The target was the TipAS antibiotic-recognition domain-containing protein from Cellulomonas persica.

Target sequence: MAWDAAGMSLLPQRSRDARNMLLDAALEFGANWRRDVAELAAERLPELDGQERTALVQEITDVRSGIESWVLRRWEEVGGSWSRADAESAETHVRTAYPWVDERNAEHAVSQATYYAWHG

Starting binder sequence: SERIERILGEQRMALFGFSLKIEEALRASGIPVTPAIRRALIRAQEETLERLRAVLEREEAAQ

Here is the predicted structure of the unmutated complex.
Amino acid sequence: MAWDAAGMSLLPQRSRDARNMLLDAALEFGANWRRDVAELAAERLPELDGQERTALVQEITDVRSGIESWVLRRWEEVGGSWSRADAESAETHVRTAYPWVDERNAEHAVSQATYYAWHG
Amino acid sequence: SERIERILGEQRMALFGFSLKIEEALRASGIPVTPAIRRALIRAQEETLERLRAVLEREEAAQ
Repeated sequence: MAWDAAGMSLLPQRSRDARNMLLDAALEFGANWRRDVAELAAERLPELDGQERTALVQEITDVRSGIESWVLRRWEEVGGSWSRADAESAETHVRTAYPWVDERNAEHAVSQATYYAWHG
Repeated sequence: SERIERILGEQRMALFGFSLKIEEALRASGIPVTPAIRRALIRAQEETLERLRAVLEREEAAQ
């Protein structure tokens, strides 16, 4: 299914695995804490061409920012009384809004976003 | 060092989890989590991380 009649490959330019790998790196608190997503992409996905890499970087940046904004709004609505049920609801939201995000990344993104809401 | 930063990042998230459990316990005991209480928890977390960093850097330099 990856070929057309002219023999050209129709393989996706970006896979679910590449998106989850970059998101995972962008969510690290360690050596990669808030490291430039473009630098992470160049390091972890050197095989992508410049246009593909730029598009991926923008997508991951937007997803992380969107999750952070959504969690902050919810955090404020509950007055900072953040329960396990709130965390689970946020994780469900993330996976609904971004179906490619795996379970581990959804949990990590919500936990990190909650940290930022708590810390200020 | 990359190893030290990884360790500190892991401990930051663990300390945050513990801080949330403290806040939950306070609420369950009828004590509201005031801004002063939250600032105290944040300060304690950051102080712990700074002390841990200092020890880890000293141990690494001694190698």

Every structure and binding effect that follows was computed rather than measured.

## Design 1: positions 9 and 13

The prediction was that Gly9Ala and Met13Phe together weakened binding. In the starting binder, our first reference, Gly9 had grazed the target's Phe29 and Gly30, while Met13 rested against its Phe29 and Ser111. The variant could not be placed reliably. Added bulk may have crowded this patch, though either substitution could have been responsible.

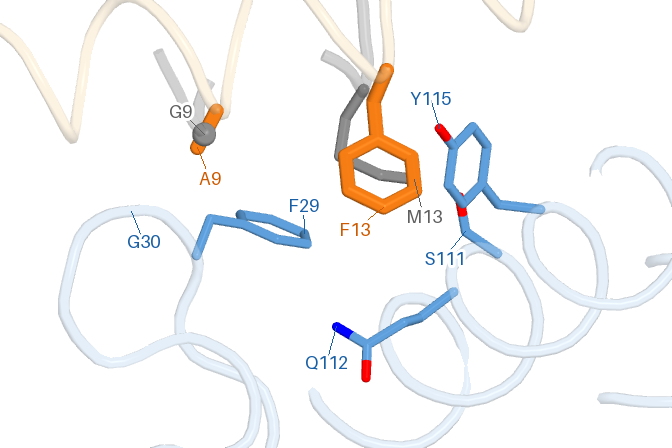
Met13Phe and Gly9Ala near the target's Phe29, Gly30 and Ser111, with old side chains in gray, new ones in orange and target residues in blue. These views use one predicted model apiece and draw its polar contacts as dashes; the discussion ignores those that don't recur across predictions.

## Design 2: position 46

The binder was altered by Glu46Lys, and its predicted grip loosened. Glu46, on the second helix, had hydrogen-bonded to the target's His119. Lysine reverses the charge and cannot accept a hydrogen bond, which may explain why no convincing complex emerged.

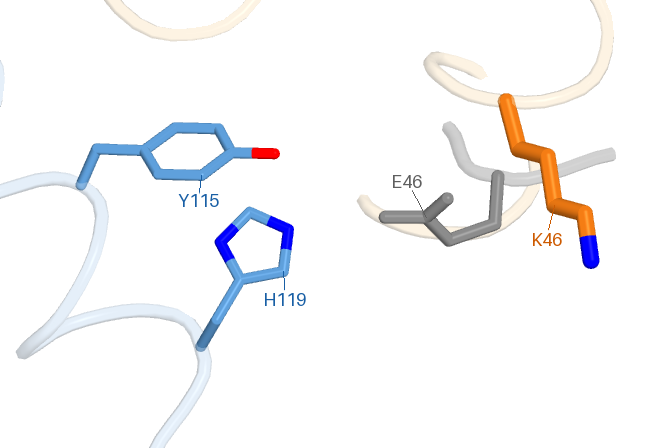
Glu46Lys beside the target's Tyr115 and His119.

## Design 3: position 20

The Leu20Val variant, set against the reference, was a weaker predicted binder. Leu20, on the first helix, had only just reached the target's Trp75 and Trp118, and with valine the binding mode became uncertain. A shorter side chain presumably fell further short of those rings.

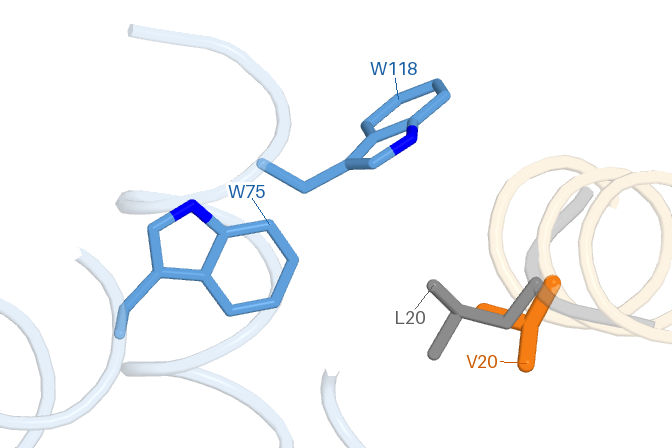
Leu20Val near the target's Trp75 and Trp118.

## Design 4: position 20

The computed consequence of Leu20Tyr was greatly weakened binding. Leucine's light contact with the target's tryptophans gave way to an unreliable placement. Size alone was evidently not enough, and a rigid ring with a polar tip may have fitted poorly.

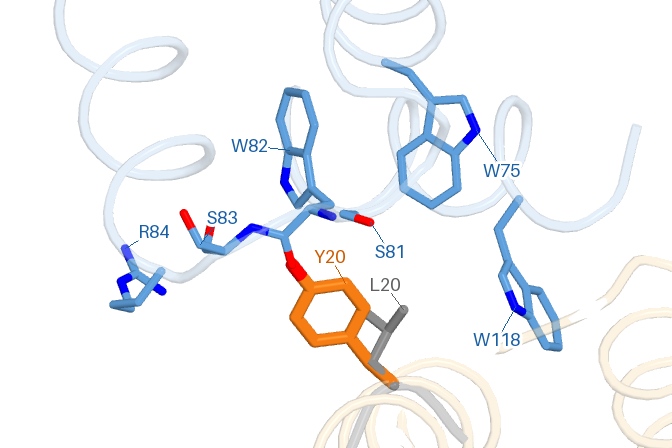
Leu20Tyr, laid onto the earlier design's pose, near the target's Trp75, Trp82 and Trp118.

## Design 5: position 42

The predicted effect of Ile42Lys on affinity was beneficial. Isoleucine had leaned against the target's Trp118 and His119. Lysine kept that contact and added hydrogen bonds to their backbone, while the binder's Leu41 also settled against Trp118. A long carbon chain ending in an amine seemed to suit both the rings and the backbone carbonyls. This design became the reference.

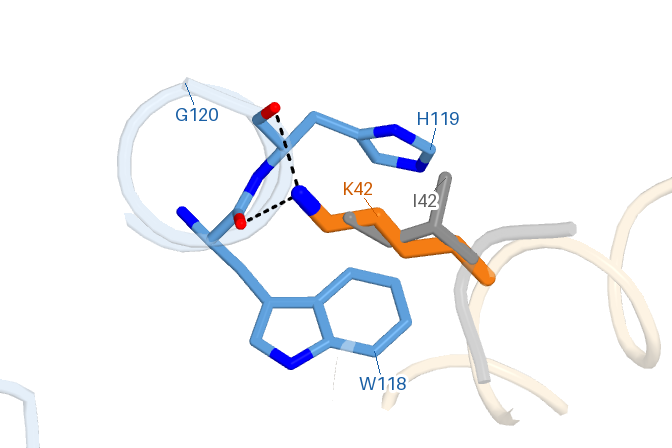
Ile42Lys beside the target's Trp118, His119 and Gly120.

## Design 6: positions 20 and 45

The modelling suggested that Leu20Met and Gln45Glu together strengthened binding. Where leucine had skimmed the target, the longer, flexible methionine nestled against its Trp75, Trp82 and Trp118. Glu45 kept glutamine's hydrogen bond to the target's His119, and also lay against and hydrogen-bonded to its Tyr115. Either could have supplied the gain, and both were carried into the new reference.

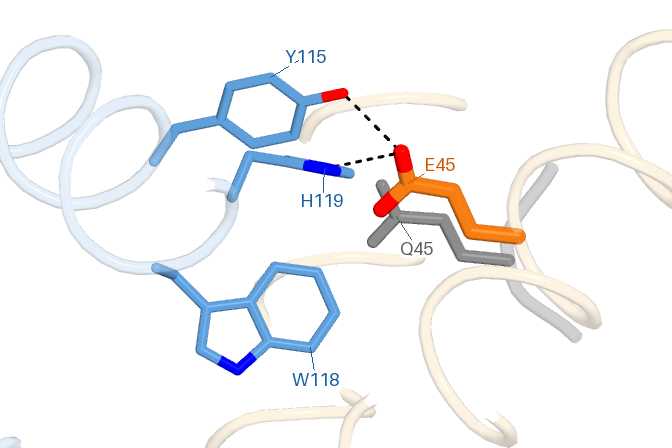
Gln45Glu beside the target's Tyr115, Trp118 and His119.

## Design 7: position 6

With Arg6Leu, the binder's modelled hold slackened. Arginine had brushed the target's Gly30 and Ala31, whereas leucine made no lasting contact. Farther away, the binder's Glu23 gained contact with the target's Trp118, but Glu45 lost its hydrogen bonds to Tyr115 and His119. The binder may have shifted as a whole.

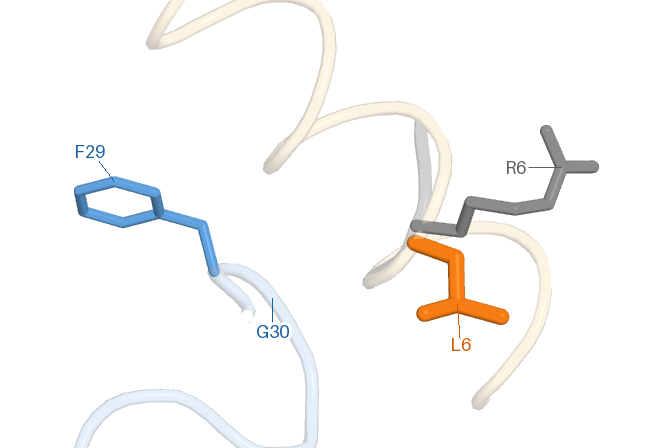
Arg6Leu near the target's Phe29 and Gly30.

## Design 8: positions 20 and 55

The variant carrying Met20Gln and Val55Leu was predicted to bind more weakly than the reference. Glutamine gave up methionine's fit among the target's tryptophans and merely grazed Trp118. The binder's residue 55 had no steady contact before or after, so suspicion fell on position 20, though this pairing could not settle it.

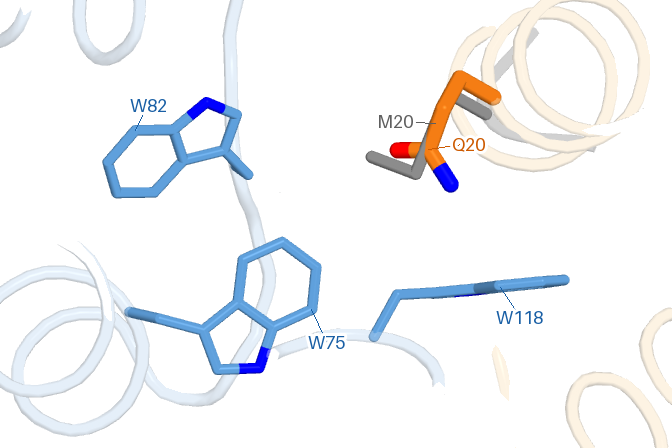
Met20Gln among the target's Trp75, Trp82 and Trp118.

## Design 9: positions 5 and 38

Glu5Asp with Arg38Gln resulted in much weaker predicted binding. Asp5 still met the target's Ala31 and added Gly30. Gln38 lost arginine's hydrogen bond to the target's Gly80 backbone and most of its contact with Trp118. The binder's Glu23 and Glu45 came to rest on Trp118, but Glu45 lost its bond to Tyr115. Lost polar contacts may have mattered, but neither substitution could be singled out.

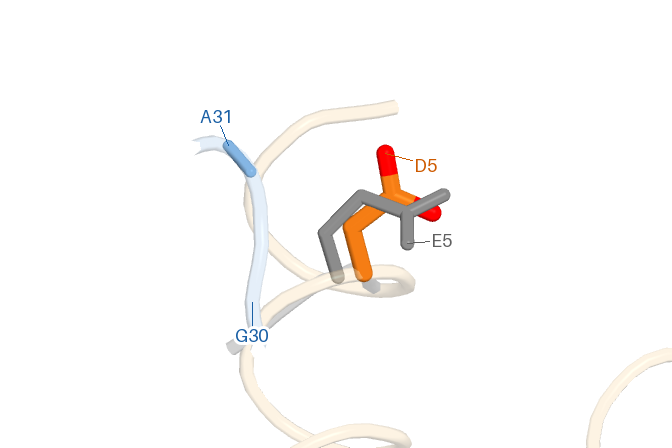
Glu5Asp beside the target's Gly30 and Ala31.

## Design 10: positions 5 and 41

The expected effect of Glu5His with Leu41Val on affinity was strongly detrimental. Glu5 had lain against the target's Ala31, and Leu41 against its Trp118. The variant had no dependable placement, leaving the cause open, although valine may have been too short to reach the ring.

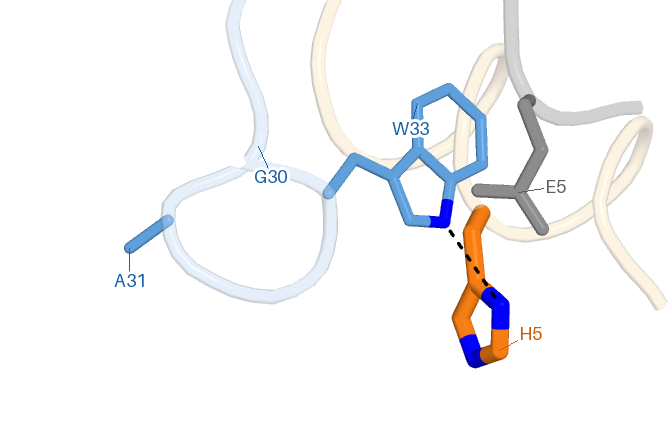
Glu5His near the target's Gly30, Ala31 and Trp33.

## Design 11: positions 5 and 45

The prediction for Glu5Arg with Glu45Lys was a large loss of binding, and no trustworthy complex formed. Both substitutions reversed a charge, one beside the target's Ala31 and the other at its Tyr115 and His119. Lysine could not have accepted hydrogen bonds as Glu45 could, a plausible but unisolated cause.

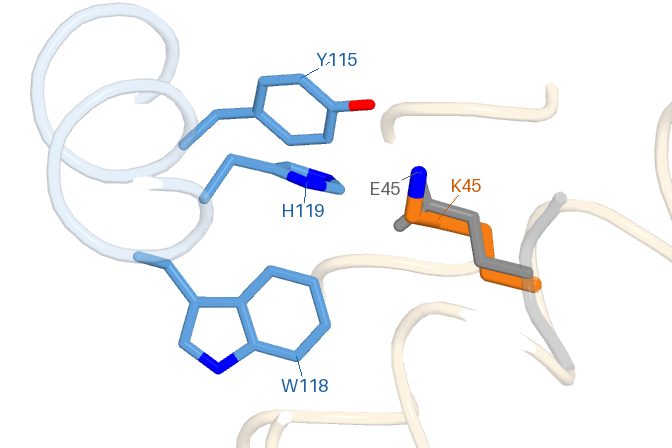
Glu45Lys, laid onto the earlier design's pose, beside the target's Tyr115, Trp118 and His119.

## Design 12: positions 38 and 45

The binder was changed by Arg38Tyr and Glu45Lys, and its computed grip loosened sharply. Arg38 had engaged the target's Gly80 and Trp118, and Glu45 its Tyr115 and His119, but the variant's position was uncertain. Lys45 had now appeared in two large losses, each time with another substitution.

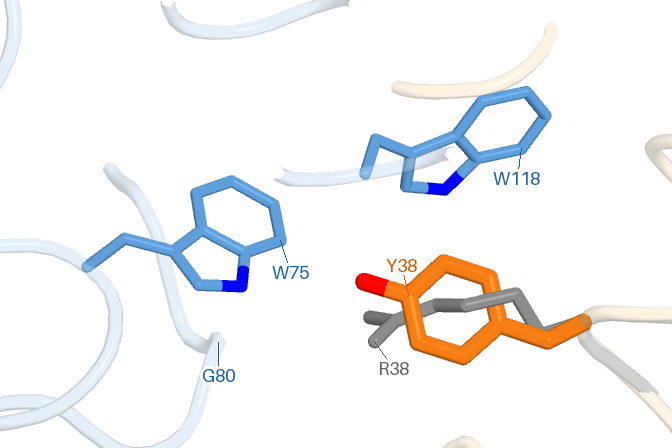
Arg38Tyr, laid onto the earlier design's pose, near the target's Trp75, Gly80 and Trp118.

## Design 13: position 38

The Arg38Lys variant was a roughly equivalent predicted binder, and the reference stayed. Lysine lost the hydrogen bond to the target's Gly80 and scarcely reached Trp118. Since Gln38 had lost the same contacts, they alone could not explain design 9. Positive charge here may have mattered more.

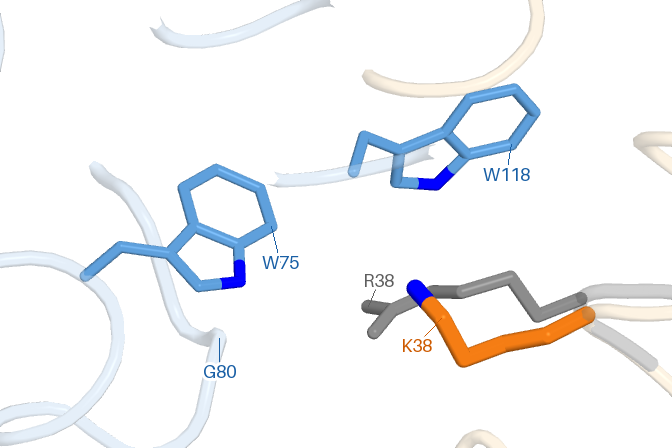
Arg38Lys near the target's Trp75, Gly80 and Trp118.

## Design 14: position 20

The modelled consequence of Met20Gln alone was weakened binding. Glutamine lost the target's Trp82 and only skimmed Trp75 and Trp118. It is about as long as methionine, so its polar amide was the likely mismatch. Alongside valine and tyrosine, this suggested a site needing reach, flexibility and nonpolar character together.

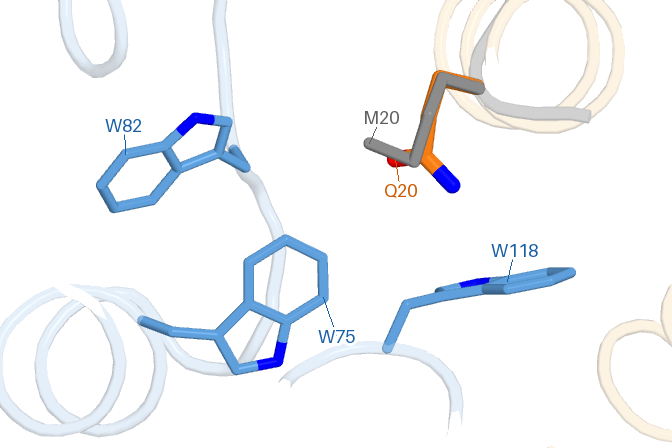
Met20Gln among the target's Trp75, Trp82 and Trp118.

## Design 15: position 17

The effect of Gly17Lys on predicted affinity was favorable. Glycine had made no stable contact, whereas lysine reached from the first helix to form a salt bridge with the target's Glu107. Replacing glycine may also have steadied that helix. This design became the reference.

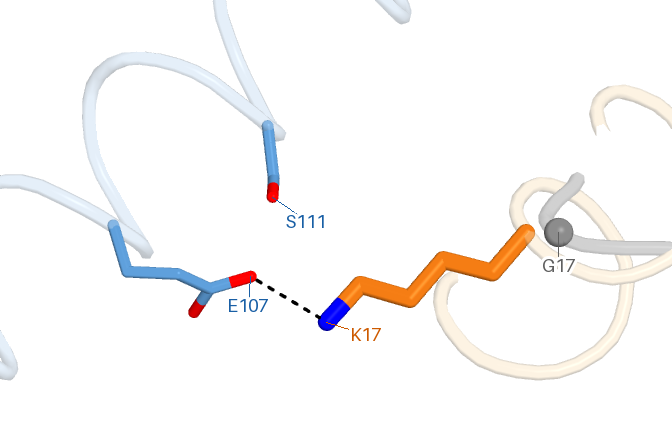
Gly17Lys near the target's Glu107 and Ser111.

## Design 16: position 27

The calculations indicated that Arg27Ser weakened binding. Arginine had lain along the target's Ser81 and hydrogen-bonded to the backbone of its Trp82. Serine kept no steady contact, probably because it was too short to reach that loop.

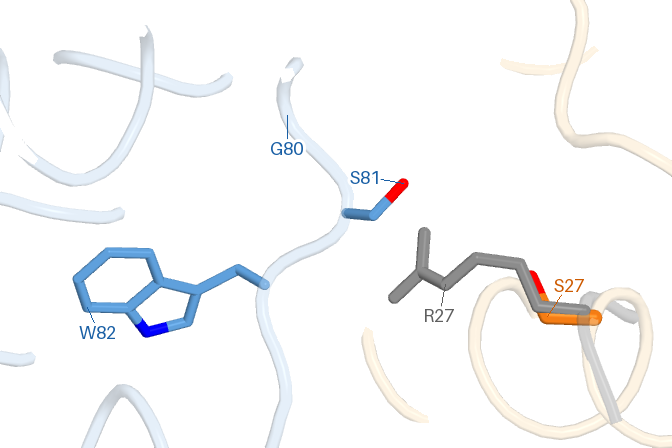
Arg27Ser near the target's Gly80, Ser81 and Trp82.

## Design 17: positions 5 and 19

Under Glu5Asp and Ser19His, the binder's predicted hold weakened. Residue 5 still touched the target's Ala31, residue 19 still touched its Trp118, and the binder's Glu45 gained nonpolar contact with the target's Tyr115. The contacts did not explain the loss.

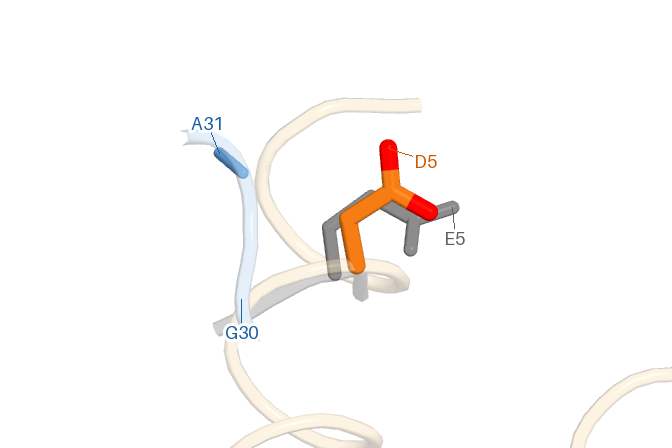
Glu5Asp beside the target's Gly30 and Ala31.

## What the predictions favored

The best overall was design 15, carrying Gly17Lys, Leu20Met, Ile42Lys and Gln45Glu. It had a confidently modelled interface and was predicted to bind far better than the starting binder.

Final binder sequence: SERIERILGEQRMALFKFSMKIEEALRASGIPVTPAIRRALKRAEEETLERLRAVLEREEAAQ

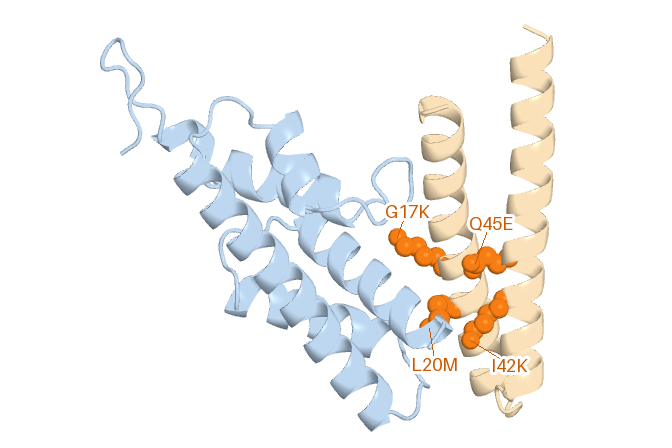
The whole final complex, with the target in pale blue, the binder in pale orange and side chains that differ from the start as orange spheres.

The predictions favored a binder that surrounded the target's Trp118, using Phe16, Ser19, Met20 and Glu23 from the first helix and Arg38, Leu41 and Lys42 from the second. Position 20 did best with a long, flexible, nonpolar side chain that also reached the target's Trp75 and Trp82. The binder's Arg12 and Met13 covered the target's Phe29, with Arg12 also hydrogen-bonding to its Tyr115, though Arg12, like Phe16, was never varied.

Around this core, the models favored long, charged side chains. The binder's Lys17 paired with the target's Glu107, Arg27 reached the Trp82 backbone, Lys42 reached the Trp118 backbone, and Glu45 hydrogen-bonded to Tyr115 and His119. Position 38 took arginine or lysine about equally well.

The predictions argued against valine, tyrosine or glutamine at binder position 20, leucine at 6, serine at 27 and lysine at 46. Lysine at 45, added bulk at 9 and 13, glutamine or tyrosine at 38, histidine at 19, valine at 41 and replacements for Glu5 also looked unfavorable, but were only ever tested in pairs.